Designing a minibinder against an Asp23/Gls24 family protein

The surface our binder covers is mostly helical, with aromatic and aliphatic side chains lying among glycines, serines and a few charged residues. It belongs to the target, an Asp23/Gls24 family envelope stress response protein. The binder is an 80-residue miniprotein with three helices.

Target sequence: MSSKTVTLKVNSVNIPLSFFVQTYFDRVMDGIVGSLEHTGTVETLMLDGSKDAIALTLNGLPVAMNEFVRHIVRRTAEGMISSLRGVDQINTFNISVAAGK

Starting binder sequence: DDDDDDDEDDDFDLDDLLEKLMKKAGGNPLREAYYLSYISDRILRRLIKEYPESKKQFRALFAAIRKKFIEHAMKELNEQ

Predicted structure:
Amino acid sequence: MSSKTVTLKVNSVNIPLSFFVQTYFDRVMDGIVGSLEHTGTVETLMLDGSKDAIALTLNGLPVAMNEFVRHIVRRTAEGMISSLRGVDQINTFNISVAAGK
Amino acid sequence: DDDDDDDEDDDFDLDDLLEKLMKKAGGNPLREAYYLSYISDRILRRLIKEYPESKKQFRALFAAIRKKFIEHAMKELNEQ
Repeated sequence: MSSKTVTLKVNSVNIPLSFFVQTYFDRVMDGIVGSLEHTGTVETLMLDGSKDAIALTLNGLPVAMNEFVRHIVRRTAEGMISSLRGVDQINTFNISVAAGK
Repeated sequence: DDDDDDDEDDDFDLDDLLEKLMKKAGGNPLREAYYLSYISDRILRRLIKEYPESKKQFRALFAAIRKKFIEHAMKELNEQ
């Protein structure tokens, strides 16, 4: 039962996501968090990207990432976002995942 | 090579492709994980093309992502 809610903003504009796209983003974010050895329950997760920075927040707390990890995570997120119709240029973005119920 | 010819001319639309493949999966969790992995492999190929110096690191992250797709599918099977 995948009941998480995923929202996406690109360049400060909310991008509507279908249920299937939300599911995909949710699963990918789970993989990213898991690769950083965080095994706790995800209640909220936020990934914020700007021109030269990326920040990951898990359950309201920042997740430490070295420069190498930040680069890889950022480009992976951009790869997913740029695959959406109508998204051309990514200057800033926010992926937010919240557990429903 | 064949990879470039096969996929590069098809405007990859994540929303459209997910809708088609998830409908094809018909609610089967293992098929869903397979299709999510297929889509991720296409994204991975583009990232490696754009950032070839980070090829190993992208492959490692996407392997972890694929593992999570499978873990989720197994969880859904156990919940049925």

All structures and binding outcomes here are computed, and none has been checked by experiment. Mutations are always in the binder. Each variant is made from, and compared with, the best design so far, called the reference.

1. Problem: Does F69Y cost us anything in binding to the target? Solution: Yes, predicted binding weakens. In the starting design, F69 on binder helix 3 rests against target Y24, R27 and V28. With tyrosine there, the complex cannot be modelled reliably. The only addition is a hydroxyl, which suggests that the site lacks room or a hydrogen-bond partner for it.

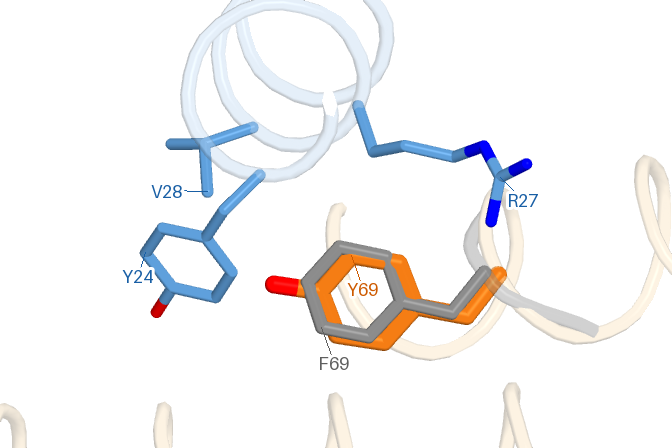
F69Y beside target Y24, R27 and V28, with the old side chain gray, the new one orange and target residues blue. Here and below, any dashes link polar atoms that lie close in one sampled model; the text goes by what most predictions agree on, which may be fewer bonds.

2. Problem: Would dropping R46K/A64T from the panel mean missing a better binder? Solution: No, it is predicted to bind about the same. On binder helix 2, R46 hydrogen-bonds to target S83 and the G79 backbone, whereas lysine bonds to target S82. On helix 3, threonine meets target G31 and S35, which alanine only grazes, while binder F69 loses target V28. These exchanges may cancel out.

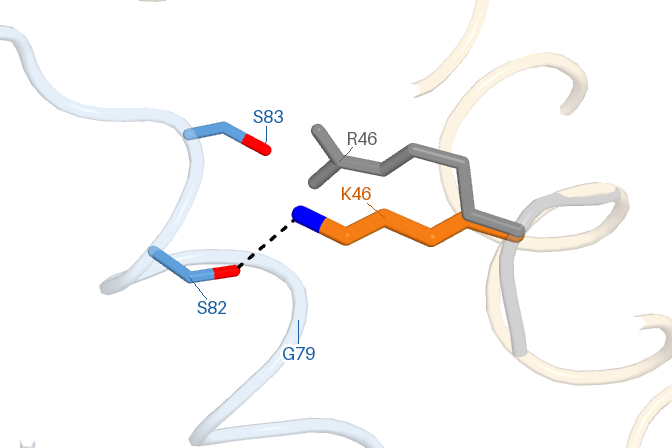
R46K with target G79, S82 and S83.

3. Problem: What is the binding outcome of A64W? Solution: No meaningful shift is predicted. The small alanine hardly reaches target G31 and S35, while tryptophan lies against target G34 and S35. There seems to be room for a large ring here, but little reward for supplying one.

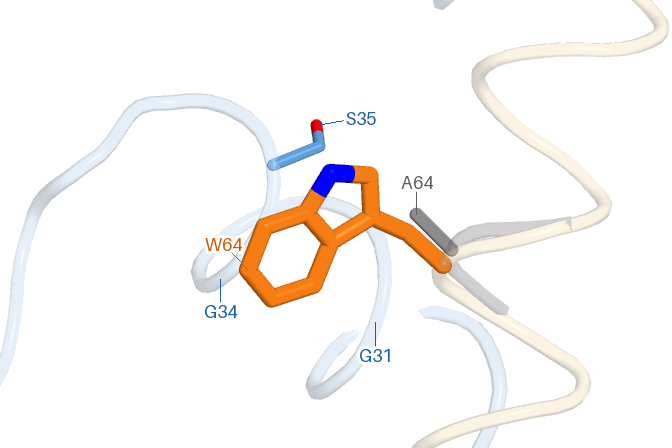
A64W with target G31, G34 and S35.

4. Problem: Do we give up any binding with L18K? Solution: Yes, modelled binding declines. L18 on binder helix 1 nestles against target F20, V21 and Y24, and the lysine variant has no dependable bound structure. A likely reason is the cost of drawing a charged group out of water into this hydrophobic patch.

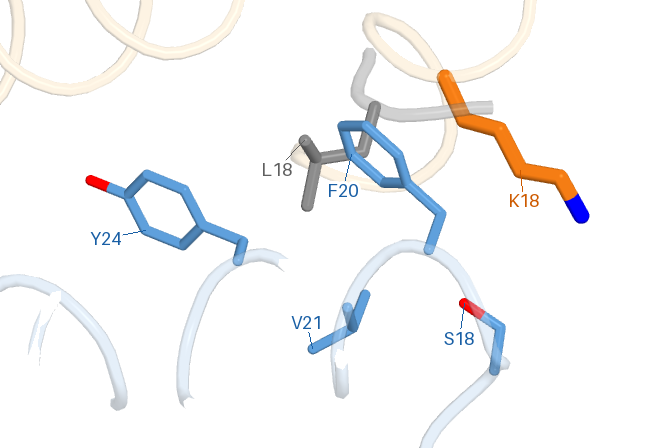
L18K with target S18, F20, V21 and Y24.

5. Problem: If we leave out L18T, do we miss a better binder? Solution: No, expected binding is about the same. Threonine keeps leucine's contact with target F20 but loses V21 and Y24. Elsewhere, binder K23 reaches target F20, and binder D15 moves its hydrogen bond from target S18 to the R85 backbone. Position 18 appears to accept a small neutral residue more readily than a long charged one.

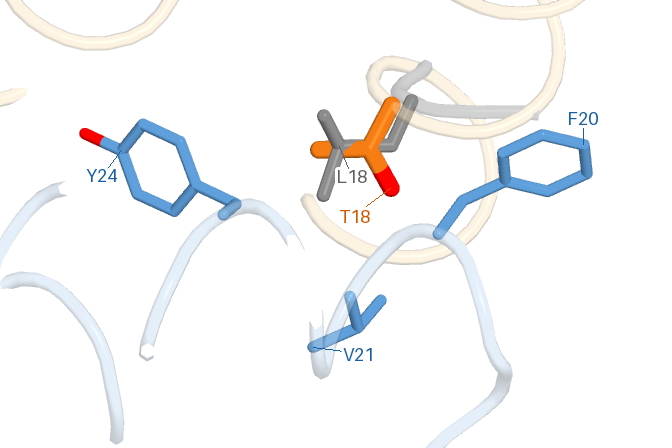
L18T with target F20, V21 and Y24.

6. Problem: Does L47Q/H72W cost us any binding? Solution: Yes, predicted binding falls. In the reference, L47 on helix 2 touches target R75 and T76, and H72 on helix 3 touches target R27. The variant's placement is too uncertain to supply new contacts. Added polarity at 47 or added bulk at 72 could be responsible.

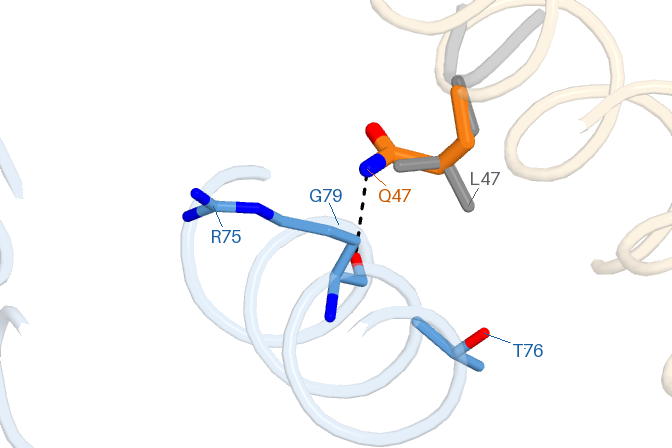
L47Q with target R75, T76 and G79.

7. Problem: Would setting D13Y/L47W aside mean overlooking a better binder? Solution: No, computed binding stays about level. In the loop before binder helix 1, tyrosine replaces the salt bridge to target R85 with simple packing. Tryptophan at 47 leaves target T76, lies along R75, E78 and G79, and hydrogen-bonds to the R75 backbone. Binder D15 loses target S18 and V21, and binder R46 loses its bond to target G79, so losses may offset gains.

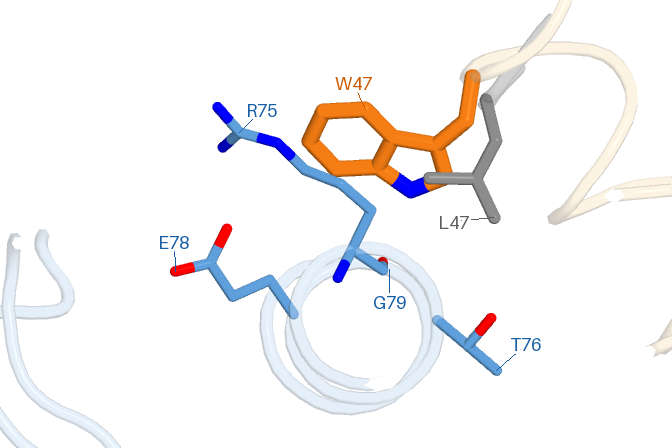
L47W with target R75, T76, E78 and G79.

8. Problem: What does A64Y/E76I do to binding? Solution: The prediction hardly moves. Tyrosine at 64 reaches target G34 and S35, as tryptophan does. Farther along binder helix 3, E76 only brushes target R27, and isoleucine makes no lasting contact. Again, a ring in place of alanine brings no evident benefit.

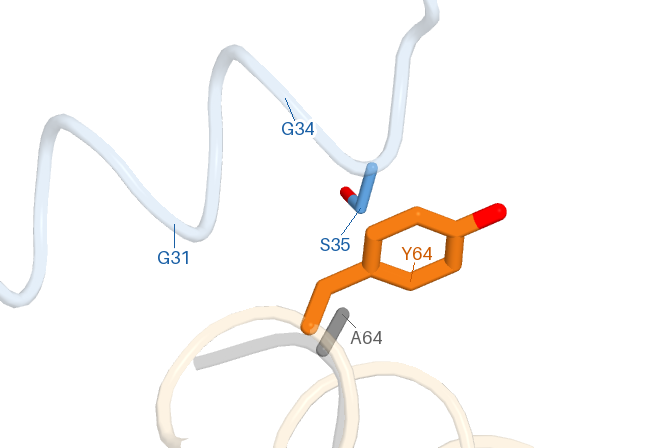
A64Y with target G31, G34 and S35.

9. Problem: Is there a binding cost to M22A/S40W? Solution: Yes, a large one is predicted, and the starting design remains the reference. Binder M22 on helix 1 leans on target F20, while binder S40 on helix 2 hydrogen-bonds to target Y24. No trustworthy complex emerges for the variant. Alanine probably removes packing, and tryptophan may crowd the space where serine fits, but their effects cannot be separated.

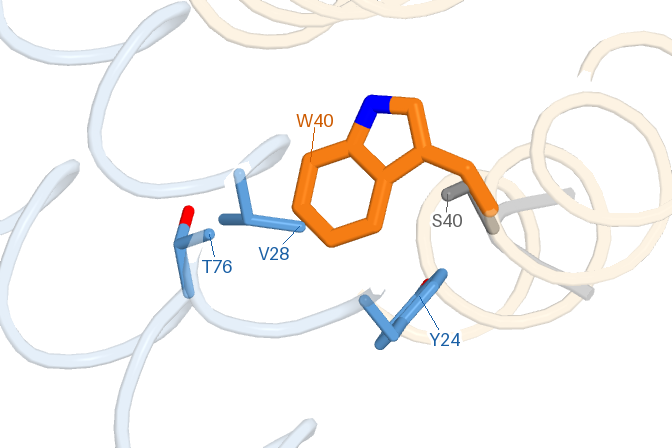
S40W with target Y24, V28 and T76.

10. Problem: Would dropping Y51E/S54Y mean missing a better binder? Solution: Yes, it is predicted to bind far better, and it becomes the reference. Both positions lie in the loop between binder helices 2 and 3. Y51 touches target H71 and R75 and hydrogen-bonds to the latter; glutamate keeps both neighbours, forming a hydrogen bond to H71 and a salt bridge with R75. Serine at 54 scarcely meets the target, whereas tyrosine covers target F68, H71 and I72. Charge pairing and aromatic packing could both contribute.

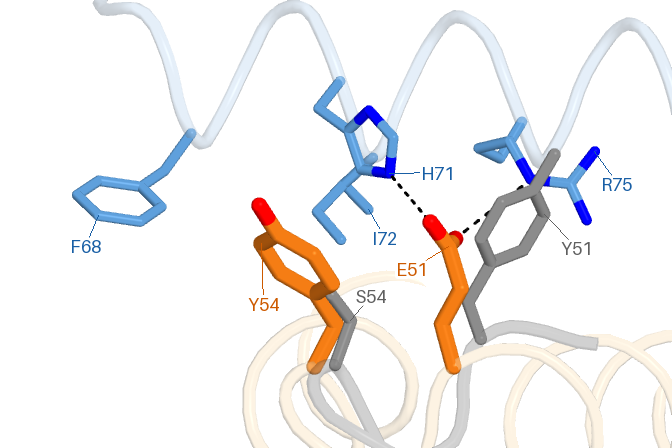
Y51E/S54Y with target F68, H71, I72 and R75.

11. Problem: What is the binding outcome of F12E/L47F? Solution: A large predicted reduction. In the reference, loop residue F12 contacts target S83, and L47 contacts target R75. The variant cannot be placed with confidence. Glutamate adds charge to an already acidic stretch of the binder, and phenylalanine may fit poorly at 47. Bulk alone is a doubtful explanation, since variant 7 tolerates tryptophan there.

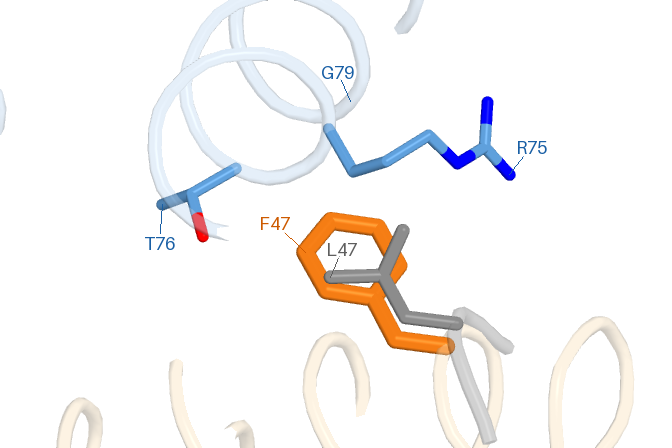
L47F with target R75, T76 and G79.

12. Problem: Does F12M cost us anything in binding? Solution: No, it gains predicted binding and becomes the reference. Phenylalanine sits against target S83, while the more flexible methionine only skims it. The contacts do not explain the gain.

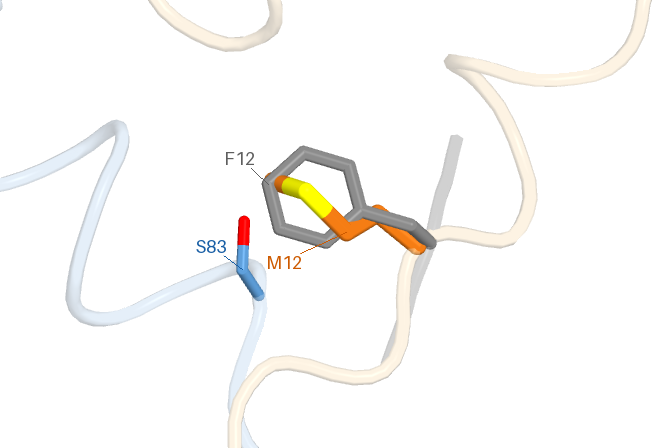
F12M with target S83.

13. Problem: If we pass over D13V, do we miss a better binder? Solution: No, predicted binding declines. Aspartate both touches target R85 and forms a salt bridge with it, but valine can only pack there. Binder D16 picks up a salt bridge to the same arginine, apparently without making up the difference in this design.

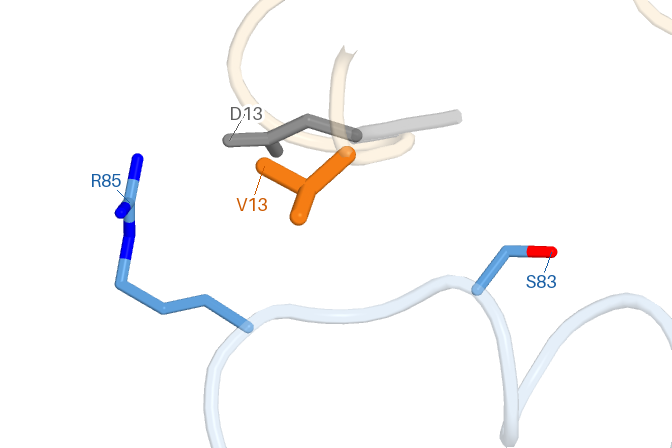
D13V with target S83 and R85.

14. Problem: How does binding respond to E51Y/Q57W? Solution: It is predicted to drop sharply. Tyrosine at 51 still touches target R75 but gives up glutamate's salt bridge and its contacts with target H71. At 57 on binder helix 3, tryptophan meets target I72 just as glutamine does. Binder D13 also loses its salt bridge to target R85, while binder D15 gains target L84 and R85. The lost charge pairing is a plausible cause, though tryptophan may share the blame.

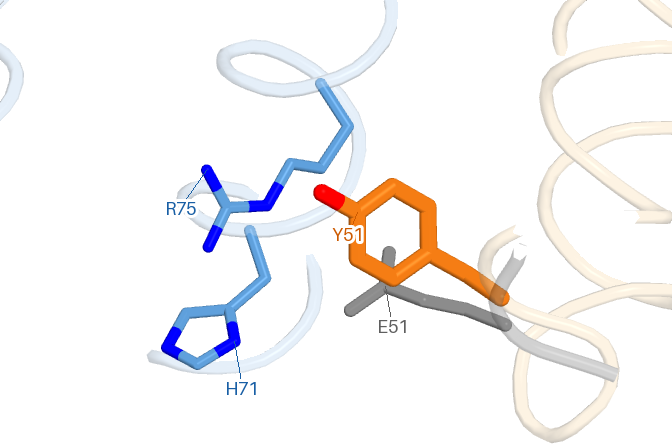
E51Y with target H71 and R75.

15. Problem: Do we sacrifice binding with L36M/Q57G? Solution: No, modelled binding improves, and both mutations join the reference. On binder helix 2, methionine keeps leucine's contact with target Y24 and extends to T23. Glycine trades glutamine's packing against target I72 for a faint touch on F68 and I72. Binder H72 shifts its hydrogen bond from target R27 to D30, while binder I43 and E51 stop packing against target Y24 and H71, respectively. Longer reach at 36, less bulk at 57, or both may help.

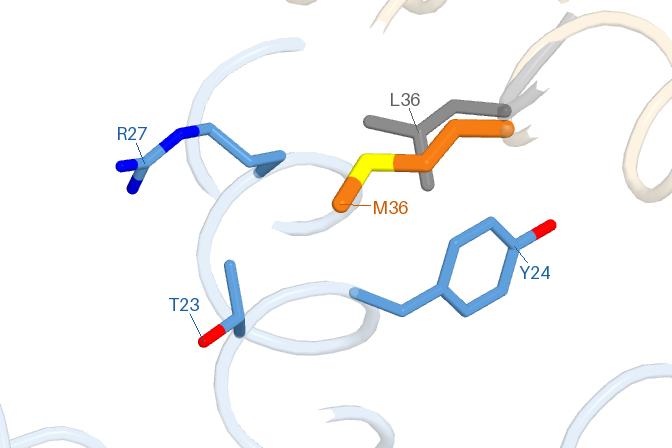
L36M with target T23, Y24 and R27.

16. Problem: Would omitting D13V/I39V mean missing a better binder? Solution: No, it is expected to bind about the same. Position 13 again trades its salt bridge with target R85 for packing, and valine at 39 on helix 2 keeps isoleucine's contact with target Y24. Binder L14 loses target Y24, but binder D15 and K23 gain target L84 and F20, respectively. Comparison with variant 13 suggests that the salt bridge's value depends on the surrounding sequence.

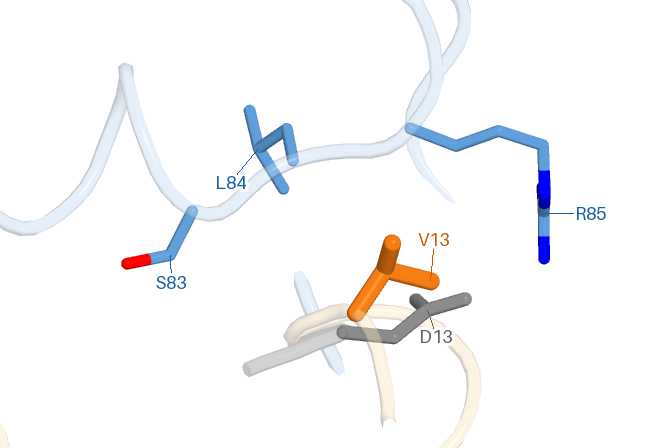
D13V with target S83, L84 and R85.

17. Problem: What is the binding outcome of E19D? Solution: No appreciable change is computed. E19 on binder helix 1 lies against target F20, while the shorter aspartate hydrogen-bonds to target S18 instead. The charge is preserved, and the two interactions seem to be of similar worth.

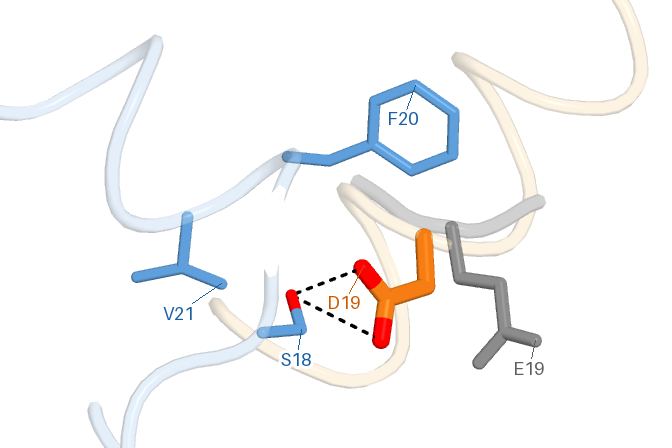
E19D with target S18, F20 and V21.

18. Problem: Does M12F/I39V carry a binding cost? Solution: No, predicted binding holds. Phenylalanine restores fuller contact with target S83, valine stays against target Y24, and binder D13 adds packing with target R85. Given variant 12, we might expect a loss from undoing F12M, so methionine's advantage may depend on context.

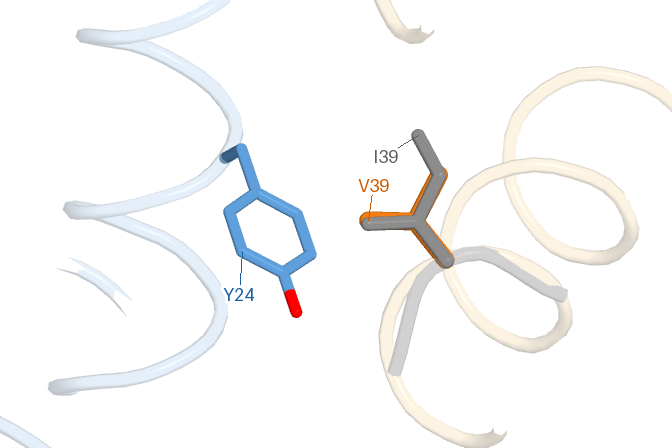
I39V with target Y24.

19. Problem: If we drop M12F/H72E, do we miss a better binder? Solution: No, modelled binding is much the same. Phenylalanine again settles against target S83, and binder D13 gains packing with target R85. Glutamate at 72 stays against target R27 but replaces histidine's hydrogen bond to target D30 with a close approach of like charges. Any repulsion appears small or offset by the other changes.

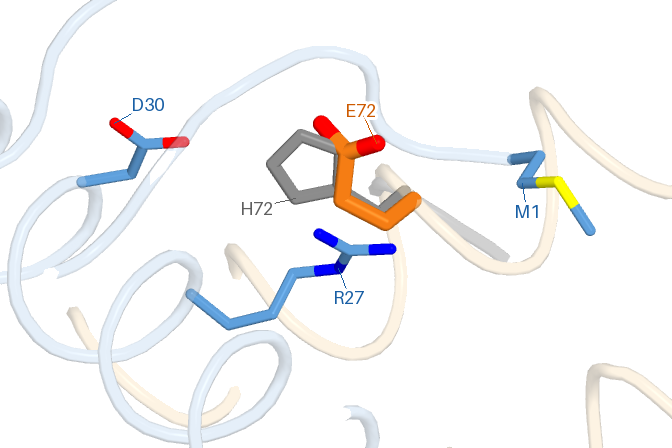
H72E with target M1, R27 and D30.

The best design overall is variant 15, which carries F12M/L36M/Y51E/S54Y/Q57G. It is predicted to bind far better than the starting design, and its interface is modelled with confidence.

Final binder sequence: DDDDDDDEDDDMDLDDLLEKLMKKAGGNPLREAYYMSYISDRILRRLIKEEPEYKKGFRALFAAIRKKFIEHAMKELNEQ

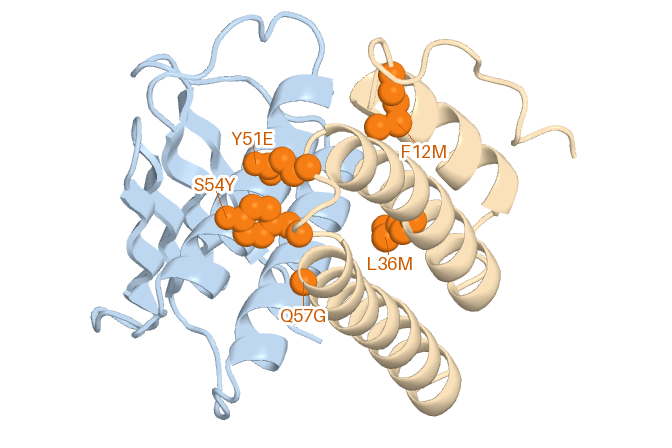
The final complex, with the target pale blue, the binder pale orange and the side chains that differ from the start as orange spheres.

What does this target want from a binder? The predictions favor a broad hydrophobic face. Binder L14, L18, M22, M36, I39 and F69 cover the region around target F20 and Y24, with the small S40 hydrogen-bonding to that tyrosine. Binder I43, F58, L61, F62 and I65 extend the face across target V28, I32, I72, T76 and M80, although no variant tests them.

Around this face, the predictions favor an acid at binder position 51 to meet target H71 and R75, together with an aromatic ring at 54 over target F68 and I72. That pair gives the largest predicted gain. Methionine at 36 with glycine at 57 is also favored as a pair, while methionine at 12 and aspartate at 13 help in some settings. Enlarging position 64 earns nothing evident.

The predictions argue against lysine at binder position 18 and tyrosine at 69, each unfavorable alone. They also disfavor L47Q/H72W and, more strongly, M22A/S40W, F12E/L47F and E51Y/Q57W, without singling out either member of a pair. Overall, they favor keeping charge out of the hydrophobic patch around target Y24 and placing acids where they can reach target R75 and R85.